Substitutions in a minibinder against protein adenylyltransferase

The target was a protein adenylyltransferase, with the sequence: MDRLAELGDKIVPLLRPYVKKIAVFGSFARGDETPESDIDILVELKPPGQRPSLGLKWFRLEQELGRILGREVELVSESAMSPFVRPYVEKDMVLLYEEG

The starting minibinder had the sequence: SVRYFAGPAIERALREGEPDEEIEEVARRQMNGYIFNLEPDPGDLFSPEERREAAILILEGQVREAERLAKQHPEYAEKVRAFRRVLREVEAQ

Backbone model:
Amino acid sequence: MDRLAELGDKIVPLLRPYVKKIAVFGSFARGDETPESDIDILVELKPPGQRPSLGLKWFRLEQELGRILGREVELVSESAMSPFVRPYVEKDMVLLYEEG
Amino acid sequence: SVRYFAGPAIERALREGEPDEEIEEVARRQMNGYIFNLEPDPGDLFSPEERREAAILILEGQVREAERLAKQHPEYAEKVRAFRRVLREVEAQ
């Protein structure tokens, strides 16, 4: 609970202009992470035209999230996720933020 | 994240791809597909330098994923060179 709330407090301000939802998944969401584990962050992006343009900022957001969290970050877009991995991601995910 | 976009395609290429040129085509196709998903709004295309920068970052991610898989599957190790070759080609442009 504390760790997920703290995670949200740190990342939501950065991501909020771009996203409808933010979730964490993988080992961090399951609670079985190690100090070496990445933090896997899933976002549902706002539609184009309803958010600032991303382009190369996508990579910079991922890098900045890593700097903020002190850990490697995998930033994943729901729309760009392979259908082969989707069921496993959705099974583990914990919602951190939803607009509206 | 290249892993969650292209990971299955990368692993398939490492498992089944022959010759190296076939694996290289997979790398380029996956890179171009990811760039398409990164394009700004319609009509706001990457400049040539921005596209090259994105390509390098994506291909670096593909190499990292291929190397991660090769640690788990040593028989893939030789084929990782195909991903590295595509990265070097784009870096040289």

All structures and binding outcomes described here were estimated computationally, and none was measured.

The A54N variant was judged likely to bind the target far less avidly than the starting design, which served as the initial baseline. A54, in helix 3 of the binder, had only grazed target L56 and F59, and with asparagine there the complex could not be modelled reliably. A larger, polar side chain was probably hard to accommodate beside these hydrophobic residues.

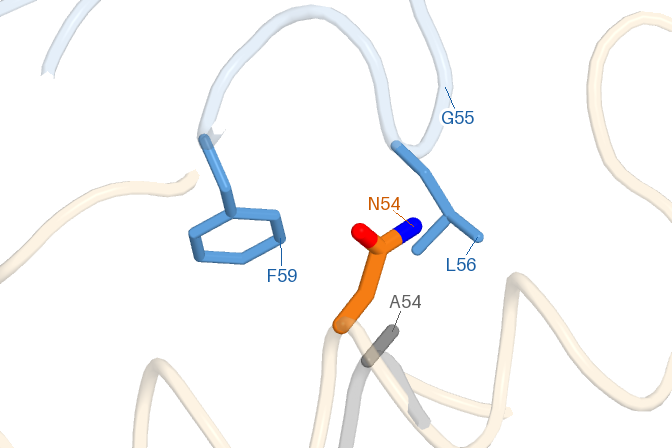
A54N is shown beside target G55, L56 and F59, with the old side chain in gray, the new one in orange and target residues in blue. Dashes in these pictures mark polar contacts in a single prediction; the text goes by what most predictions agree on, which may be fewer bonds.

Within the binder, the R3H+P40H change greatly decreased predicted affinity. R3 in helix 1 had formed a salt bridge with target E74, whereas the loop residue P40 had made no stable contact. No dependable binding mode emerged. Histidine, shorter and mostly uncharged, would replace that salt bridge poorly, although removing the proline may also have loosened the loop.

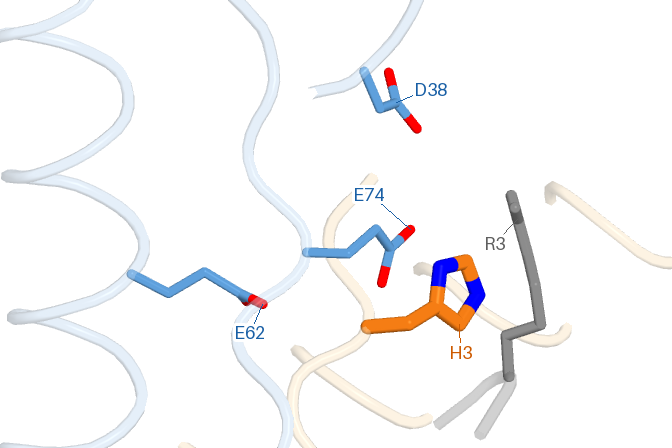
R3H is shown with target D38, E62 and E74.

Against the target, the P8A+E50M variant performed far worse than the baseline in the predictions. P8 in helix 1 had rested on target F84 and V85, and E50 in helix 3 on target L56. The variant's placement was uncertain, so losing the proline ring from a hydrophobic patch and altering helix 3 both remained possible causes.

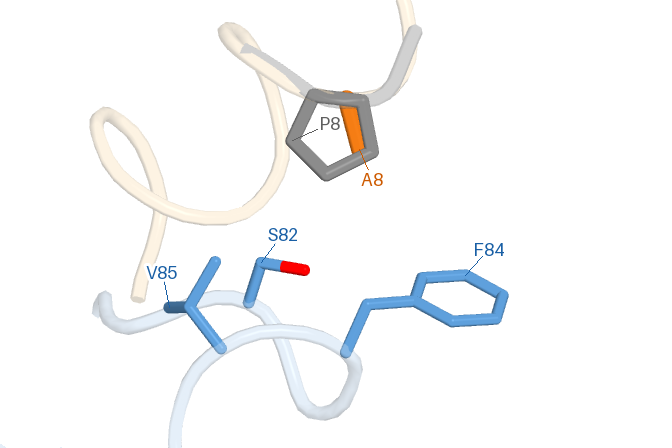
P8A is shown with target S82, F84 and V85.

In the modelling, Y34G+D41A looked like a much worse binder than the baseline. Y34 in helix 2 had hydrogen-bonded to target W58, and the loop residue D41 had lain against target P48. No convincing complex was found. Both substitutions removed contacting atoms, and glycine may additionally have destabilised the helix.

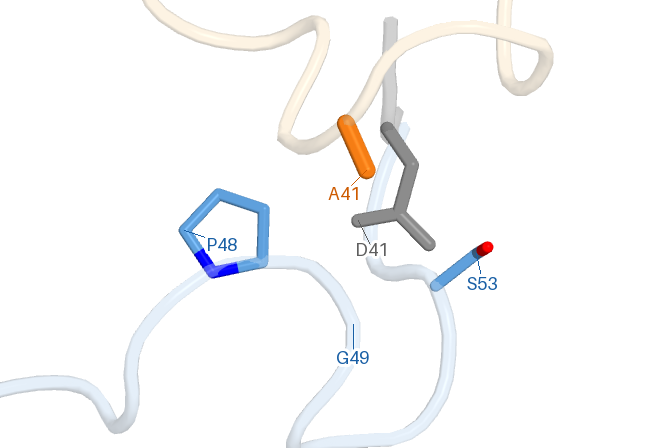
D41A is shown with target P48, G49 and S53.

For L57W, the prediction was, in short, much worse binding. L57 in helix 3 had packed against target F59, and the variant could not be positioned with confidence. Since tryptophan is also hydrophobic, the difficulty probably lay in its bulk and shape.

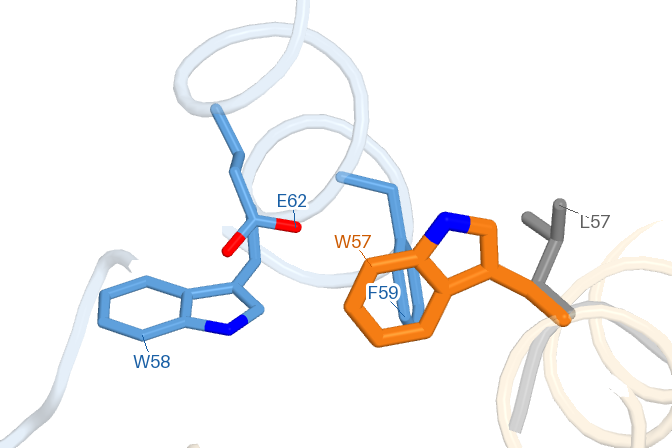
L57W is shown with target W58, F59 and E62.

Predicted affinity for the N37E variant went down. N37 in helix 2 had lightly brushed target S79 and A80, whereas glutamate made no lasting contact. Binder R3 gained a salt bridge with target D40, but this evidently did not compensate. A neutral side chain may have been better suited to the edge of this uncharged stretch of target loop.

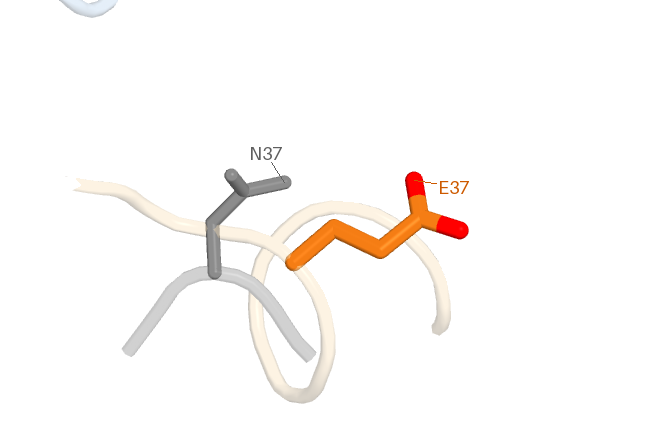
N37E is shown, with no target residue near enough to be drawn.

The Y34V variant was expected to bind far less avidly than the baseline. Valine could not reproduce the tyrosine's hydrogen bond to target W58, and no reliable bound arrangement was obtained. This single substitution showed that binder position 34 was sensitive in its own right, perhaps through the hydroxyl, the reach of the ring or valine's poorer fit in a helix.

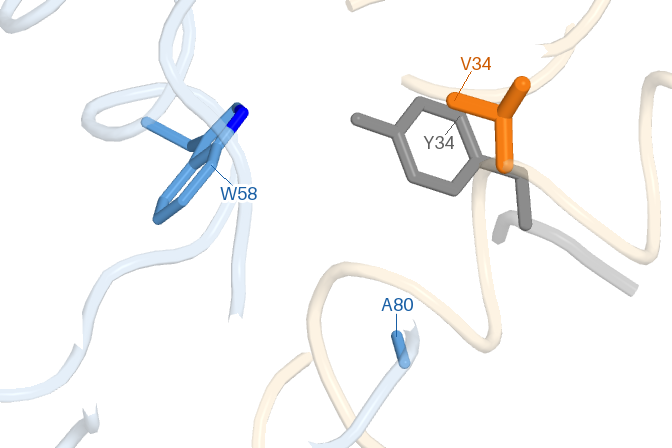
Y34V is shown with target W58 and A80.

At the binder's N terminus, the S1L change sharply decreased computed affinity. S1 had packed against and hydrogen-bonded to target E74, while its backbone paired with that of target L75. The variant had no well-defined position on the target. Leucine lacks a hydroxyl to offer the carboxylate, and its size may have disturbed the backbone pairing.

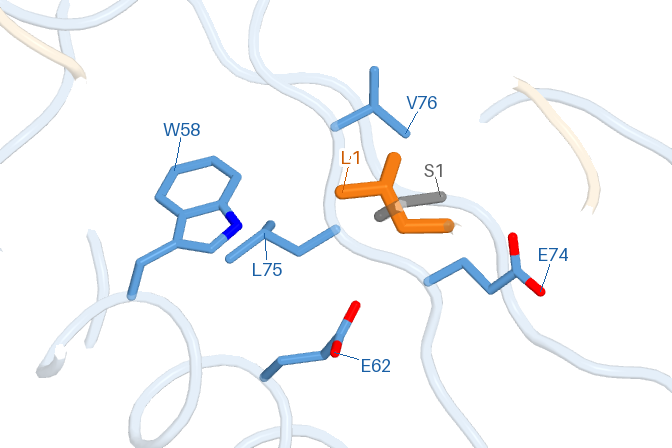
S1L is shown with target W58, E62, E74, L75 and V76.

The N32L+E60R variant was predicted to perform far worse against the target than the baseline. Neither N32 in helix 2 nor E60 in helix 3 had touched the target consistently, yet the complex could no longer be modelled with confidence. The contacts did not explain this result.

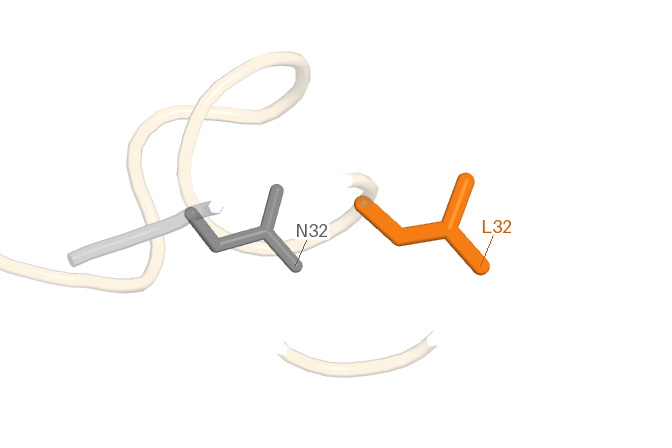
N32L is shown, with no target residue close enough to appear.

The D41E variant looked, by prediction, like a better binder than the baseline. Glutamate at this loop position lay against target P48, as aspartate had, and binder N37 gained packing against target A80. The extra methylene preserved the charge and may have let the loop and the adjoining helix 2 settle more favorably. D41E was carried forward into the new baseline.

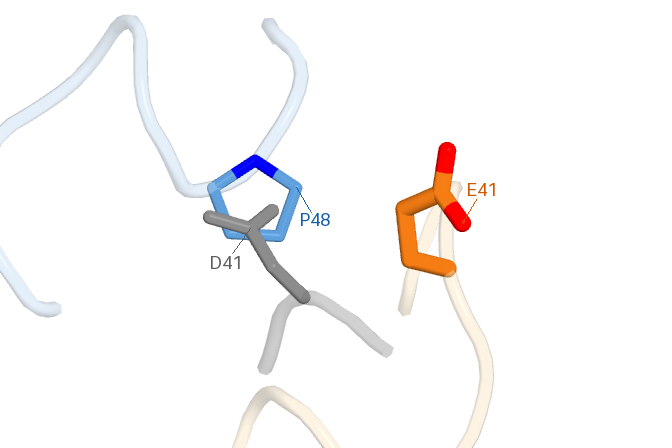
D41E is shown with target P48.

For P42F+E53R, the likely result was much worse binding. In the binder loop, P42 had lacked a stable contact, whereas phenylalanine reached target P47 and P48. Position 53 in helix 3 touched target L56 with either side chain. However, binder Y34 and N37 both lost their packing against target A80, and N37 lost its backbone hydrogen bond to target S79. The new aromatic contact may therefore have come at the expense of helix 2.

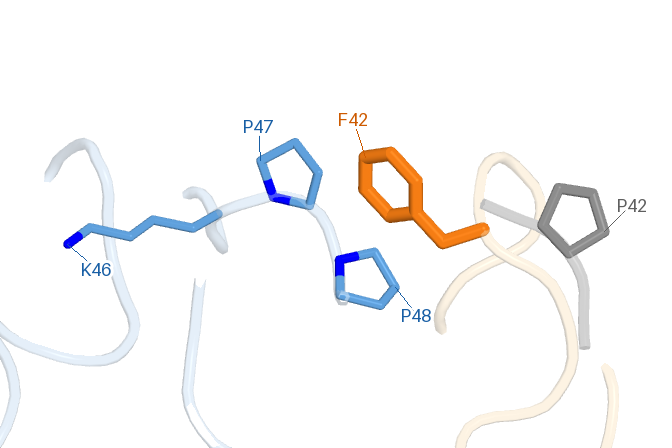
P42F is shown with target K46, P47 and P48.

Predicted affinity for E41D+D44S fell. The restored aspartate still touched target P48, but serine gave up the contact that D44 had made with the same proline. Further along the binder loop, L45 lost its packing against target L54 and its backbone pairing with target G55, and F46 parted from target F59. Binder P8 gained contact with target V85. The loop appeared less well seated, although reversing the earlier beneficial substitution could itself have accounted for the decline.

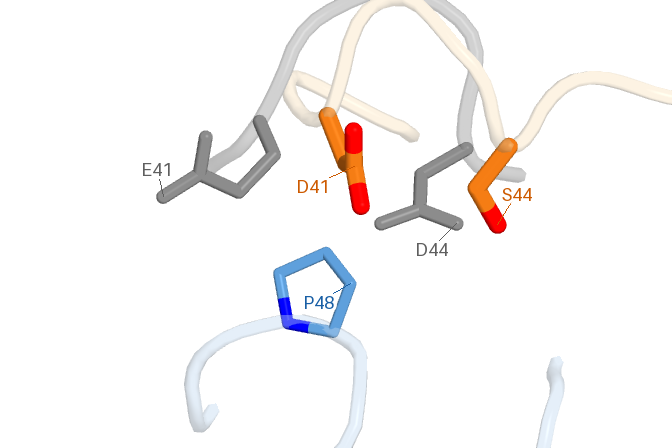
E41D+D44S is shown with target P48.

The P42F variant was predicted to bind far less avidly than the baseline. Here phenylalanine, like proline, made no persistent contact. Binder P8 separated from target S82 and binder Y34 from target A80, while N37 again lost its backbone hydrogen bond to target S79. P42F was thus damaging without E53R, which suggested that the rigid proline held the loop in a shape that supported contacts elsewhere.

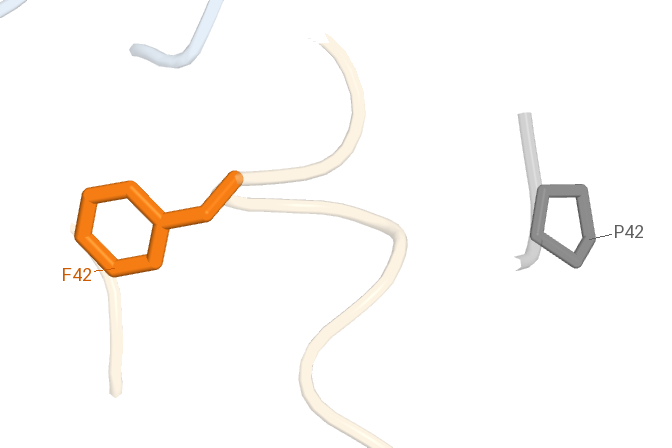
P42F is shown, with no target residue near enough to be drawn.

Within the binder, E39Y+E53K greatly reduced modelled affinity. The loop residue E39 had formed a salt bridge with target R51, and tyrosine found no steady partner, while lysine at position 53 kept the contact with target L56. Binder Y34 gained packing against target F59, but P8 lost target S82 and N37 lost target A80. The missing charge pair was a plausible cause, though neither substitution was examined alone.

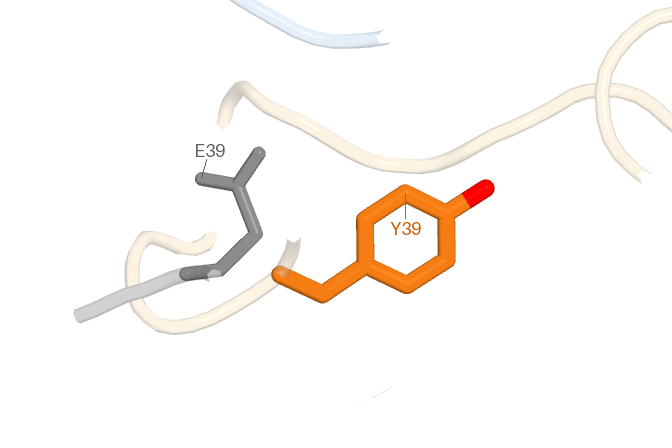
E39Y is shown, with no target residue close enough to appear.

Against the target, Y4D performed far worse than the baseline in the calculations. Y4 in helix 1 had nestled among target F25, D40, E74, V76 and V85, hydrogen-bonding to D40 and pairing its backbone with that of target S82. No trustworthy complex was predicted for the variant. Aspartate presumably left this largely hydrophobic site unfilled while bringing a negative charge close to the target's carboxylates.

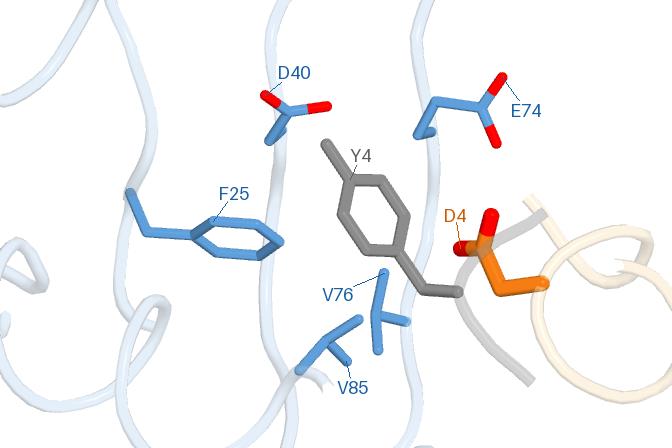
Y4D is shown with target F25, D40, E74, V76 and V85.

As modelled, P8G+L57F looked like a much poorer binder than the baseline. Binder P8 had lain against target S82 and F84, and binder L57 against target F59, but the variant's binding mode was unresolved. Glycine may have loosened helix 1, and phenylalanine may have crowded F59. Both readings agreed with earlier variants at these positions, but their contributions could not be separated.

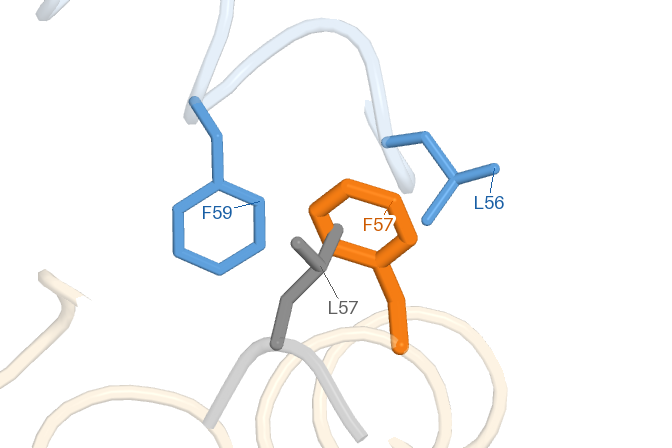
L57F is shown with target L56 and F59.

For L38F, the prediction amounted to little or no change in binding. Phenylalanine in helix 2 retained leucine's contacts with target W58 and A80 and the backbone hydrogen bond to target S79, and also reached target S77. Binder P8 gained target V85, and Y34 exchanged target A80 for F59, while N37 lost its hold on target S79 and A80. Gains and losses apparently balanced, and the baseline kept its leucine.

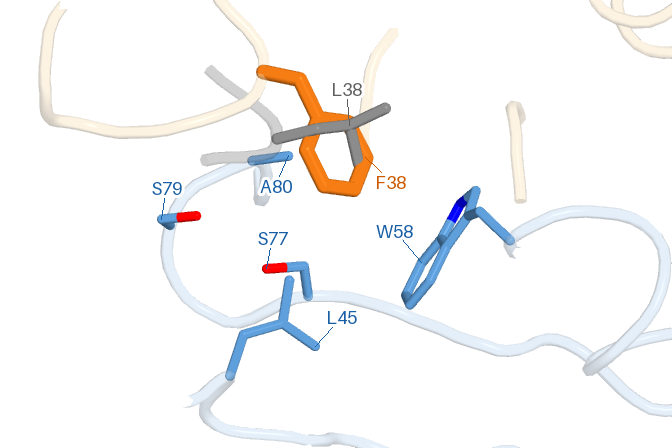
L38F is shown with target L45, W58, S77, S79 and A80.

Predicted affinity for R52H+E53R went up. In helix 3, position 52 had no stable target contact before or after, and R53 lay against target L56 as glutamate had. Elsewhere, binder L45 gained packing against target W58, and binder E50 against target G55. No new salt bridge appeared, so the benefit may have come from a closer fit of helix 3 and the preceding loop. Neither substitution could be credited alone, and both joined D41E in the baseline.

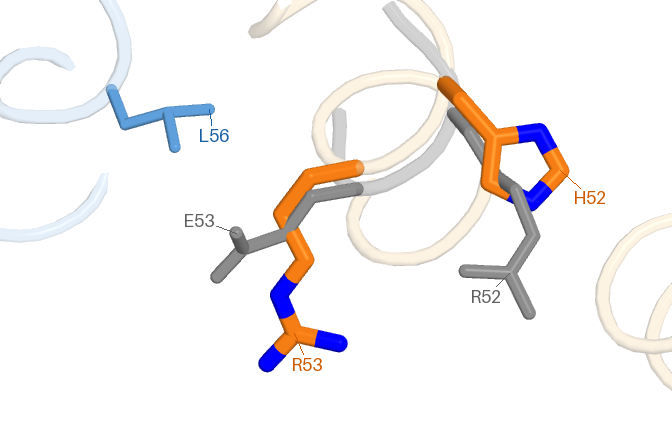
R52H+E53R is shown with target L56.

The N37H+P42F variant was expected to bind far less avidly than this baseline. Histidine lost the backbone hydrogen bond to target S79 and the packing against target A80 that N37 had provided. F42 reached target P47 and P48, while binder D44 lost contact with P48. Once again, added packing by phenylalanine accompanied losses nearby, and because P42F had been harmful alone, the share due to N37H remained unclear.

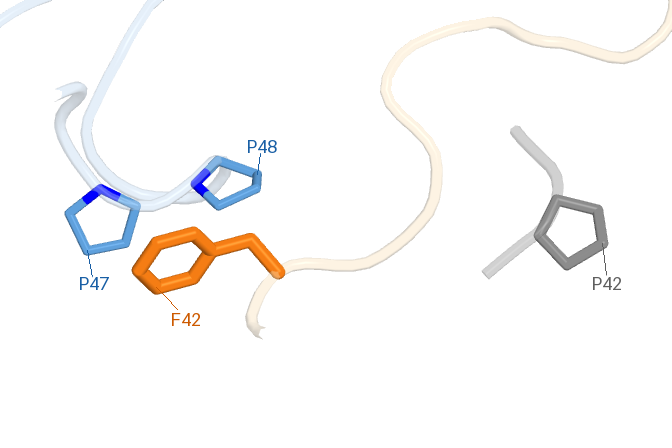
P42F is shown with target P47 and P48.

The best design overall carried D41E+R52H+E53R. It was predicted to bind far better than the starting design, and its interface was modelled with confidence.

Its sequence was: SVRYFAGPAIERALREGEPDEEIEEVARRQMNGYIFNLEPEPGDLFSPEERHRAAILILEGQVREAERLAKQHPEYAEKVRAFRRVLREVEAQ

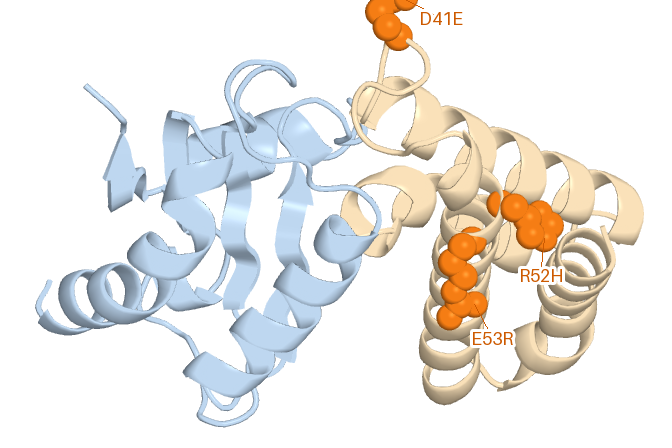
The final complex is shown with the target in pale blue, the binder in pale orange and the side chains of D41E+R52H+E53R as orange spheres.

Taken together, the predictions favored a binder whose N-terminal segment complemented both acidic and hydrophobic parts of the target. This meant a small hydrogen-bonding residue at position 1 for target E74, arginine at position 3 for target D38 and E74, and tyrosine at position 4 to lie among target F25, V76 and V85 while bonding to D40. Binder F5 and P8 covered target A80, M81, S82 and F84. In helix 2, the favored residues were tyrosine at position 34 for target W58, asparagine at 37 for target S79 and A80, and a hydrophobic residue at 38, where leucine and phenylalanine served about equally.

Around target G55, L56 and F59, the predictions favored hydrophobic L45 and F46 in the binder loop, supported by E50 and R53, with a small A54 and aliphatic L57 and I58 against F59. Improvement came from the margins of this interface, through glutamate at position 41 and the pairing of H52 with R53. The predictions disfavored a larger polar residue at binder position 54, aromatic bulk at 57, leucine at 1, an acidic residue at 4 or 37, and a small residue at 34. They also disfavored replacing the loop proline at 42 with phenylalanine, even when the ring made new contacts with the target.